Q: The target is a CSD domain-containing protein from Bacteroidota: MWLKKVVNYFTGEDESFEKKGKVKFFNRKRGYGFIEPENMDRDVFVHVTSLEDKISKGDEVAFEVEASDKGLEARKVRLI

The starting antibody Fv, numbered sequentially along its heavy (H:) and light (L:) chains, is: VH: QVQLVQSGAEVKKPGASVKVSCKGSGYTFTQHFIHWVRQAPGQRLEWIGEIHVYLRTPKYNQKFKGRVTLTVDISASTAYMELSSLRSEDTAVYYCARESFFDDIPLDIWGQGTLVTVSS VL: DVVMTQSPLSLPVTPGEPASISCRSSQSLLDSDGFTGLNWYLQKPGQSPQLLIYGVSNRASGVPDRFSGSGSGTDFTLKISRVEAEDVGVYYCMQSLQLPFTFGQGTKVEIK

In silico complex, binder last:
């Protein structure tokens, strides 16, 4: 399990350790939102398919960050 | 201040294409939708489509599918609507409008409109 | 598509009098989260549309409190408690429950 995360790091995939942040907004009808991470100055996009829990504006969440050609995206988003 | 500024009026022949631009300022361009709406003379407002600016994924009114293409240039904070195979009934004012994500408010800010005239 | 029907289509008013505009949808605008996607716009002469009311009854920023919205399901009303000269223009209801977004025919409010 942790070996996959370490391997992704060394292969140049922009998948990092678990991050924490606060939900900036989440539009449930549209199925997307943005998270303000604690240790980053850039908002992270979240799609509803990456949620493990229902989230709302202001919730504290844990998530993994994945880089894409569009920007930073959250995965495995859950309430903490 | 939040605003949407559109390109200028266009005069086209039937069968041509037109591309209207919509530049957003005063807000985070990638965290909103851009919608396109038109109004023919004396007619009601008609929704054309939307584009998710971050994902660059459009959705179209079925009435226009096949003739309309919505795109964005994020580095320029600009959305585009291209309408092809123009007909005289496409003569209208074309608007872009923003959907506010934070308050779930549809079409909260509108561009000034772009008159497109299609005549032979 | 959801059909939106406004009445009246023309509404001549005397300044200081109340005005009322009806909007009816061909299906309920209530979503599964309890939100109702009914919105009102004003297009003043020579201008682009501007948002007045969203979600049935919420006034947009800067909209005077003489404007109010009400209704539920398929029947909605916009009221202007005291019409002012600056209120002239065409009023549209719009449903945002589902794509395509659809507008009513418009109600032209003018001073008589």
């Amino acid at each position: 399990m942790w070996l996959k995360k370490v391997v992704n790091y060394f292969t140049g995939e922009d998948e990092s350790f678990e991050k924490k942040g606060k939900v900036k907004f989440f539009n449930r009808k549209r199925g997307y939102g943005f998270i303000e991470p604690e240790n980053m100055d850039r908002d992270v996009f979240v799609h509803v398919t990456s949620l493990e829990d229902k989230i709302s504006k202001g919730d504290e969440v844990a998530f993994e960050v994945e880089a894409s050609d569009k920007g930073l995206e959250a995965r495995k988003v859950r309430l903490i | 201040q939040v605003q949407l500024v559109q390109s200028g009026a266009e005069v086209k022949k039937p069968g041509a294409s037109v591309k209207v631009s919509c530049k957003g300022s005063g807000y985070t361009f990638t965290q909103h939708f851009i919608h396109w709406v038109r109004q023919a003379p004396g007619q009601r407002l008609e929704w054309i489509g939307e584009i998710h600016v971050y994902l660059r994924t459009p959705k179209y009114n079925q009435k226009f599918k096949g003739r309309v293409t919505l795109t964005v240039d994020i580095s320029a904070s600009t959305a585009y609507m291209e309408l092809s195979s123009l007909r005289s009934e496409d003569t209208a004012v074309y608007y872009c409008a923003r959907e506010s994500f934070f308050d779930d408010i549809p079409l909260d800010i509108w561009g000034q409109g772009t008159l497109v005239t299609v005549s032979s | 598509d959801v059909v939106m029907t406004q009445s009246p289509l023309s509404l001549p008013v005397t300044p200081g009098e109340p005005a009322s505009i009806s909007c009816r949808s061909s299906q309920s605008l209530l979503d599964s989260d309890g939100f109702t996607g009914l919105n009102w716009y004003l297009q003043k002469p020579g201008q682009s549309p501007q948002l007045l009311i969203y979600g049935v009854s919420n006034r947009a920023s800067g909209v005077p409190d003489r404007f109010s919205g009400s209704g539920s399901g398929t029947d909605f009303t916009l009221k202007i408690s005291r019409v002012e000269a600056e209120d002239v223009g065409v009023y549209y209801c719009m449903q945002s429950l589902q794509l395509p977004f659809t507008f009513g025919q418009g109600t032209k409010v003018e001073i008589k």

A: All structures and binding outcomes here are computed predictions, not measurements.

Q: H:Gln31 hydrogen-bonds to target Lys24 and Asp43, H:Tyr54 lies against target Phe34, Phe45 and Lys70, and H:Phe102 covers target Lys24 and Phe25. Can H:Gln31Leu/H:Tyr54Ile/H:Phe102Gln out-bind the start?

A: No, it is predicted to fall far short, so the start remains the working design. No reliable pose emerges, and no single change can be blamed.

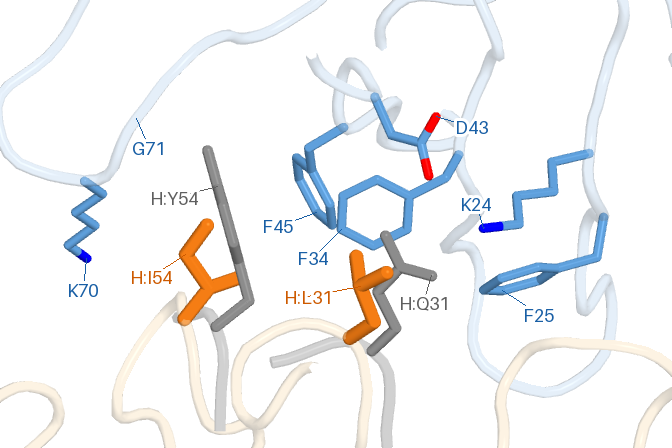
H:Gln31Leu/H:Tyr54Ile near target Lys24, Phe34, Asp43 and Phe45, with old side chains gray, new ones orange and target residues blue. These views use one predicted model apiece and draw its polar contacts as dashes; a bond that most other predictions lack is treated as absent in the text.

Q: H:Arg56 grazes target Lys70, and H:Glu99 forms a salt bridge with target Arg30. How does H:Gln31Val/H:Arg56Tyr/H:Glu99Tyr compare with the working design?

A: Its predicted affinity is far lower. Its placement is uncertain, but losing both the glutamine's hydrogen bonds and a charge pair is plausibly costly.

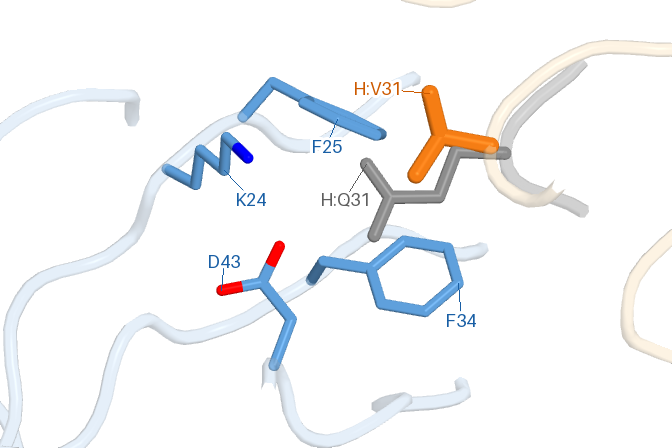
H:Gln31Val beside target Lys24, Phe25, Phe34 and Asp43.

Q: H:Tyr54, in CDR-H2, also hydrogen-bonds to the backbone of target Leu72. Does H:Tyr54His alone make the binder stickier?

A: No, it is modelled as less sticky, with no dependable pose. The shorter histidine may be unable to reach that backbone.

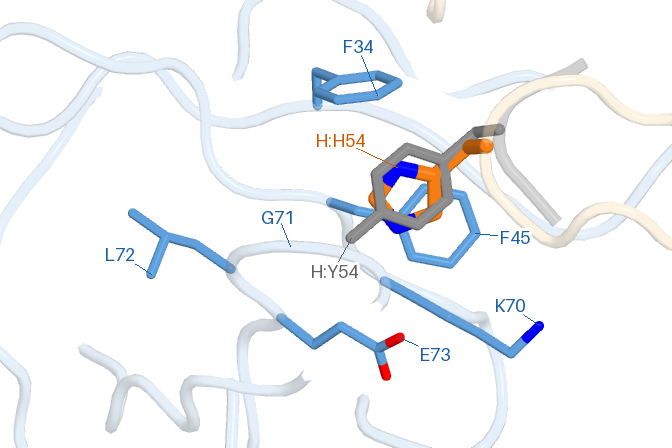
H:Tyr54His among target Phe34, Phe45, Lys70 and Leu72.

Q: H:Thr30 brushes target Phe34, H:Gln31 rests on that ring and target Phe25, and H:Asp104 hydrogen-bonds to target Asn27. Is binding worse or better with H:Thr30Leu/H:Gln31Trp/H:Asp104Tyr?

A: Far worse, by prediction. The new contacts are unclear, though bulky replacements could crowd sites that suit smaller polar groups.

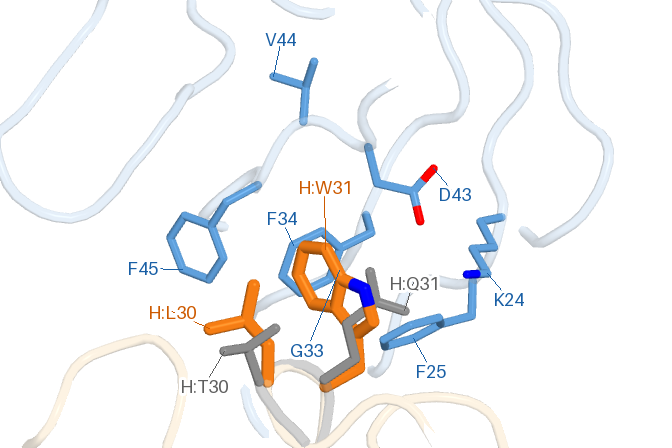
H:Thr30Leu/H:Gln31Trp laid onto the working design's pose, near target Phe25, Phe34 and Asp43.

Q: H:His52 and H:Phe101 both lean on target Tyr32, and the latter also meets target Phe25. How do you rate H:Gln31Trp/H:His52Phe/H:Phe101Tyr?

A: It probably underperforms the working design by a wide margin, and no trustworthy complex is predicted. Tryptophan in place of the hydrogen-bonding glutamine is a suspect, but its effect is not isolated.

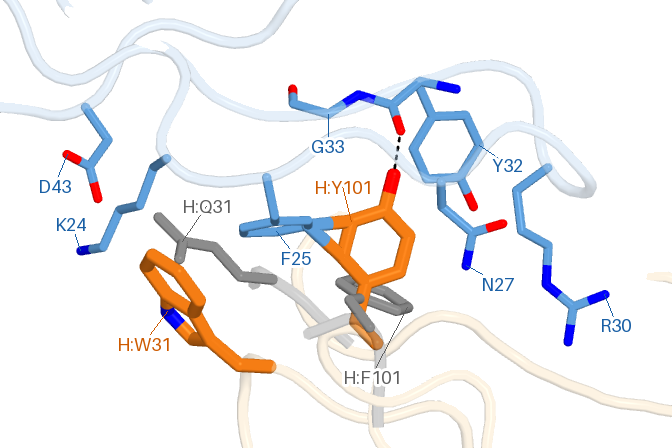
H:Gln31Trp/H:Phe101Tyr with target Lys24, Phe25, Tyr32 and Asp43.

Q: H:Glu50 also pairs with target Arg30, while H:Gln31 and H:Phe102 share target Lys24 and Phe25. Is H:Gln31Met/H:Glu50Trp/H:Phe102Asp tolerated without loss of affinity?

A: No, predicted affinity drops sharply. The geometry is unresolved, but tryptophan cannot keep the salt bridge, and methionine probably gives up the glutamine's hydrogen bonds.

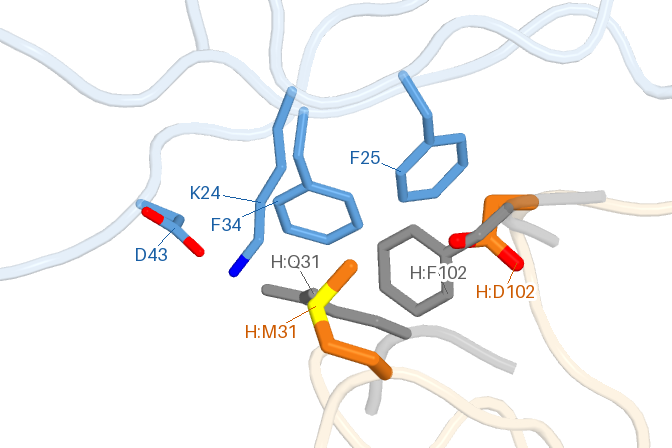
H:Gln31Met/H:Phe102Asp near target Lys24, Phe25, Phe34 and Asp43.

Q: H:Arg56 has only that glancing contact with target Lys70. Can H:Arg56Gln out-bind the working design?

A: No, it falls short in the prediction and lacks a clear pose. So marginal a contact does not explain the loss.

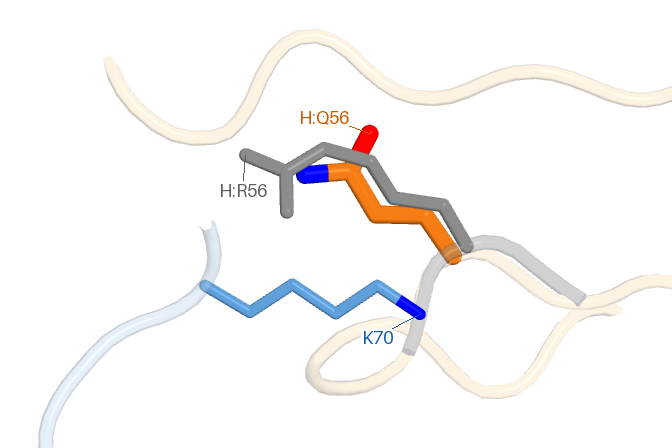
H:Arg56Gln beside target Lys70.

Q: H:Leu55, in CDR-H2, sits against target Phe45. How does H:Leu55Phe compare in affinity?

A: It is expected to bind far more weakly. With no settled pose, the reason is an inference: a larger, rigid ring may not fit where leucine does.

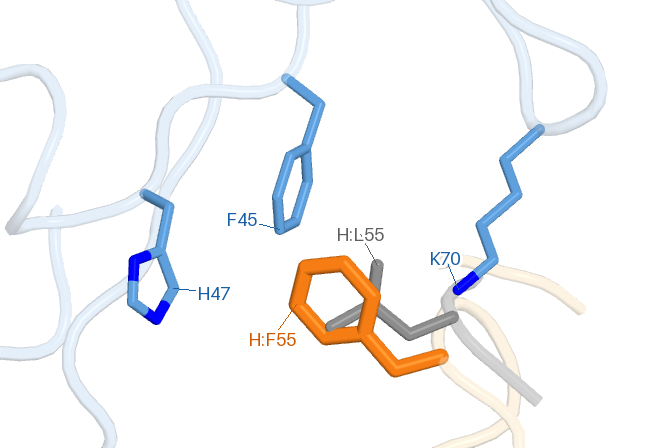
H:Leu55Phe near target Phe45, His47 and Lys70.

Q: H:Phe33 contacts target Arg30 and Tyr32, H:Phe102 covers target Lys24 and Phe25, and L:Leu99 skims target Arg30. Does H:Phe33His/H:Phe102Leu/L:Leu99Val make the binder stickier?

A: No, it is modelled as about equally sticky and is not kept. H:His33 retains target Arg30 and hydrogen-bonds to target Tyr32, H:Leu102 retains only target Phe25, and L:Val99 makes no lasting contact. Neither of the binder's two replaced phenylalanines seems essential.

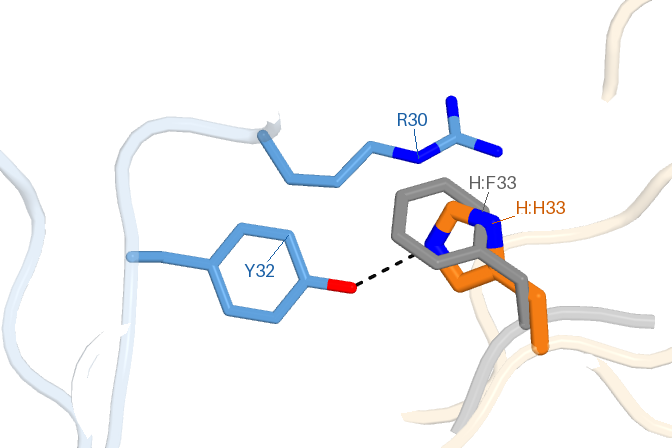
H:Phe33His with target Arg30 and Tyr32.

Q: H:Gln31, H:Tyr54 and H:Phe102 together span target Phe25, Phe34 and Phe45. Is binding worse or better with H:Gln31Leu/H:Tyr54Pro/H:Phe102Trp?

A: Predicted binding is far worse, with no convincing arrangement. Leucine and proline lack hydrogen-bonding side chains, and proline may also distort CDR-H2.

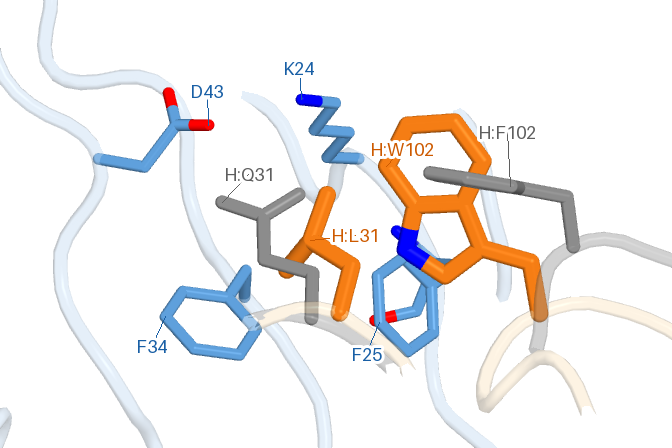
H:Gln31Leu/H:Phe102Trp laid onto the working design's pose, near target Lys24, Phe25, Phe34 and Asp43.

Q: How do you rate H:Gln31Leu alone, which replaces the CDR-H1 partner of target Lys24 and Asp43?

A: It is predicted to underperform badly, so this change is damaging by itself. The pose is uncertain, but hydrophobic contact with the nearby rings apparently cannot replace the polar bonds.

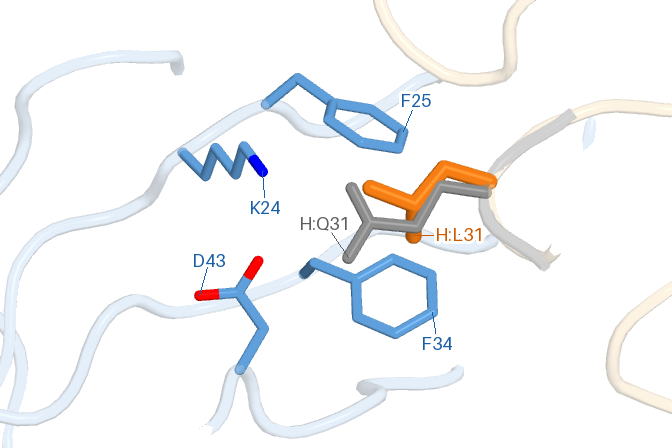
H:Gln31Leu laid onto the working design's pose, beside target Lys24, Phe25, Phe34 and Asp43.

Q: H:Gln31Glu/H:Phe33Gln/L:Asp33Glu alters that same glutamine, the ring against target Arg30 and Tyr32, and an aspartate just reaching target Arg28. Is it tolerated?

A: Yes, with computed affinity about unchanged, though it is not carried forward. H:Glu31 keeps the ring contacts and forms a salt bridge with target Lys24, perhaps offset by repulsion from target Asp43. H:Gln33 and L:Glu33 have no stable contacts, while H:Leu55 gains one with target Tyr32.

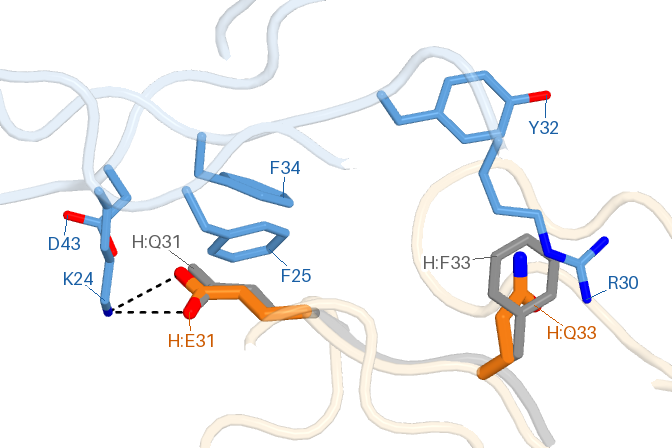
H:Gln31Glu/H:Phe33Gln among target Lys24, Arg30, Tyr32 and Asp43.

Q: H:Tyr54 bonds to target Leu72, H:Glu99 pairs with target Arg30, and H:Phe102 meets target Phe25. Can H:Tyr54Arg/H:Glu99Gln/H:Phe102Thr out-bind the working design?

A: No, it is predicted to fall far short and cannot be placed reliably. Losing the salt bridge and putting a positive charge near target Lys70 may both contribute.

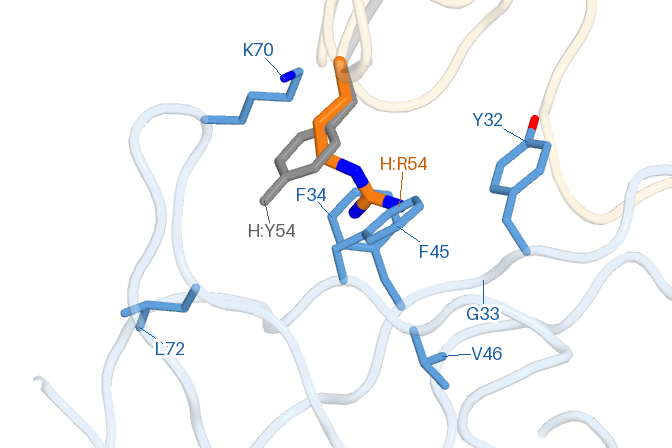
H:Tyr54Arg laid onto the working design's pose, near target Phe34, Phe45, Lys70 and Leu72.

Q: How does H:Phe102Thr alone compare, removing the CDR-H3 ring from target Lys24 and Phe25?

A: It has higher predicted affinity and becomes the working design. H:Thr102 still touches target Phe25, and neighbouring H:Phe101 gains contact with target Asn27. The smaller side chain may let the loop settle more favorably.

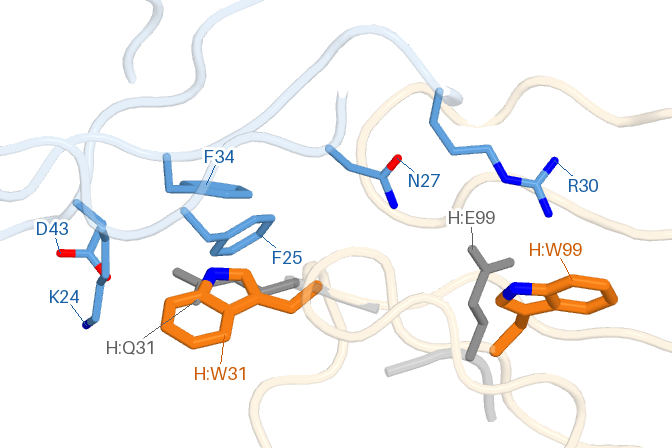
H:Gln31Trp/H:Glu99Trp near target Lys24, Phe25, Arg30 and Asp43.

Q: H:Gln31Trp/H:Glu99Trp/L:Leu99Gln comes just before that threonine design in the series, so it is built on the start. It replaces the partner of target Lys24 and Asp43, plus a salt bridge and a faint contact to target Arg30. Is it stickier than the start?

A: No, it is modelled as far less sticky, without a credible pose, probably because bulky rings displace polar pairings. Of these two designs, only H:Phe102Thr is carried forward.

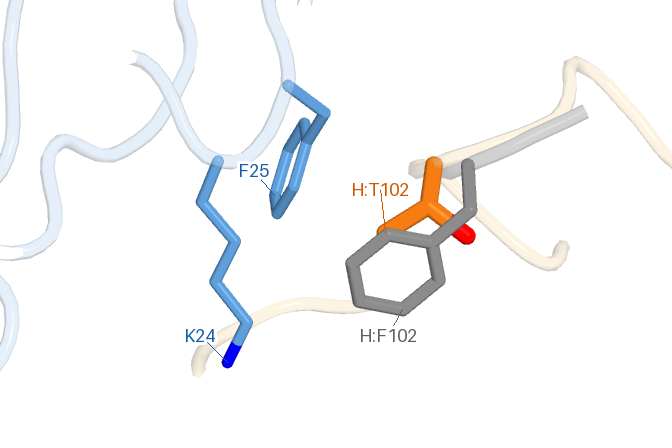
H:Phe102Thr beside target Lys24 and Phe25.

Q: In the working design, H:Leu55 now touches target Tyr32 as well as Phe45. Is binding worse or better with H:Leu55Trp?

A: Far worse in the prediction, with the complex poorly defined. As with phenylalanine, this suggests too little room for an aromatic ring.

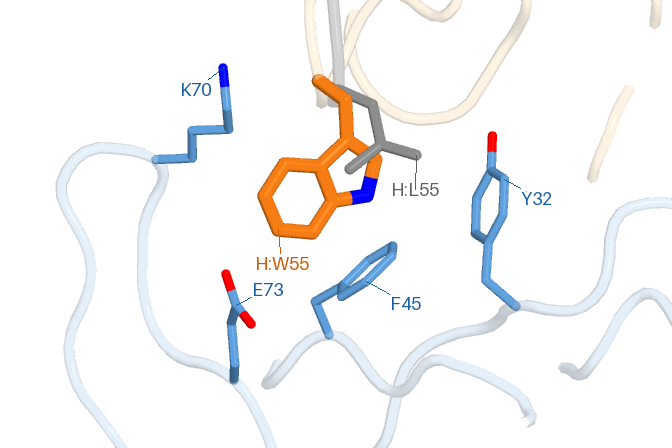
H:Leu55Trp near target Tyr32, Phe45, Lys70 and Glu73.

Q: H:Phe33, H:His52 and H:Phe101 all press on target Tyr32, the histidine now with a hydrogen bond. H:Phe101 also meets target Phe25, Asn27 and Arg30. How do you rate H:Phe33Ile/H:His52Leu/H:Phe101Gly?

A: It is predicted to outperform the working design by far, and replaces it. H:Ile33 rests on target Arg30, H:Leu52 rests on target Tyr32, and H:Gly101 preserves a backbone hydrogen bond to target Asn27. H:Gln31 adds a backbone hydrogen bond to target Tyr32, and H:Asp104 gains packing against target Asn27. Removing the rings may allow a closer approach, although no one change can take the credit.

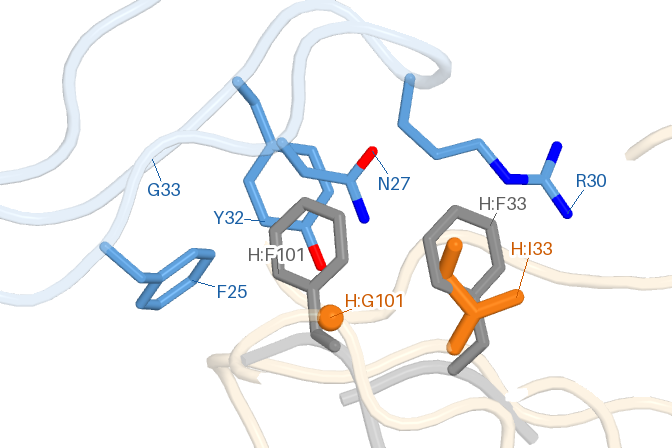
H:Phe33Ile/H:Phe101Gly with target Phe25, Asn27, Arg30 and Tyr32.

Q: H:Tyr54 still engages target Phe34, Phe45, Lys70 and Leu72, H:Thr57 has no regular partner, and H:Gly101 bonds to target Asn27. Is H:Tyr54His/H:Thr57Ile/H:Gly101Leu tolerated?

A: No, predicted affinity falls. H:His54 keeps only the two target phenylalanines, and H:Ile57 finds no partner. H:Leu101 keeps the backbone bond and touches target Phe25, Asn27, Arg30 and Tyr32, yet the contacts just gained by H:Gln31 and H:Asp104 disappear. Histidine was unfavorable alone, and renewed bulk in CDR-H3 may add to the cost.

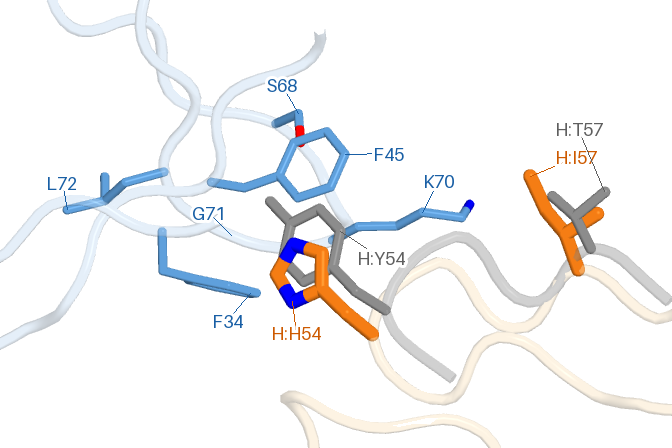
H:Tyr54His/H:Thr57Ile near target Phe34, Phe45, Lys70 and Leu72.

Q: Which design is best overall?

A: The one carrying H:Phe33Ile/H:His52Leu/H:Phe101Gly/H:Phe102Thr, which has a confidently modelled interface and is predicted to bind far better than the start: VH: QVQLVQSGAEVKKPGASVKVSCKGSGYTFTQHIIHWVRQAPGQRLEWIGEILVYLRTPKYNQKFKGRVTLTVDISASTAYMELSSLRSEDTAVYYCARESGTDDIPLDIWGQGTLVTVSS VL: DVVMTQSPLSLPVTPGEPASISCRSSQSLLDSDGFTGLNWYLQKPGQSPQLLIYGVSNRASGVPDRFSGSGSGTDFTLKISRVEAEDVGVYYCMQSLQLPFTFGQGTKVEIK

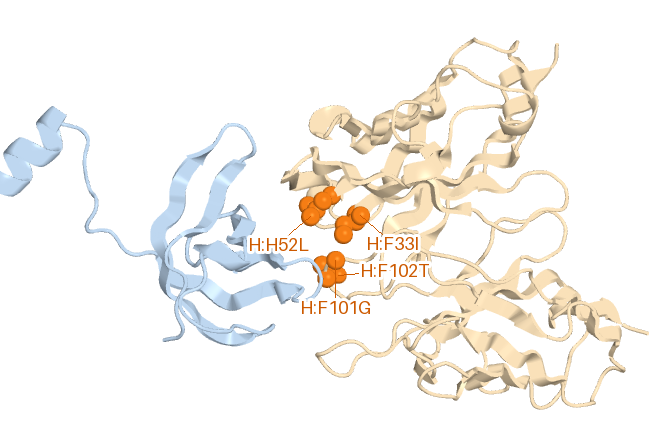
The whole final complex, with the target pale blue, the binder pale orange and side chains that differ from the start as orange spheres.

Q: What does this target want from a binder?

A: It presents an aromatic face of Phe25, Tyr32, Phe34 and Phe45, bordered by charged residues, and the heavy chain makes most of the contacts. The predictions favor polar H:Gln31 between target Lys24 and Asp43, with glutamate tolerated in one combination. They favor H:Tyr54, which spans the rings to reach the backbone of target Leu72, and H:Leu55 against target Phe45. The best design also keeps acidic H:Glu50 and H:Glu99 around target Arg30, though neither is changed alone.

Elsewhere they favor less bulk: threonine at H:102 and, as a set, aliphatic residues at H:33 and H:52 with glycine at H:101. They argue against hydrophobic side chains at H:31, aromatic rings at H:55, and replacing H:Tyr54 or H:Arg56. Despite the target's aromatic surface, the predictions favor a binder with fewer rings and its polar anchors intact.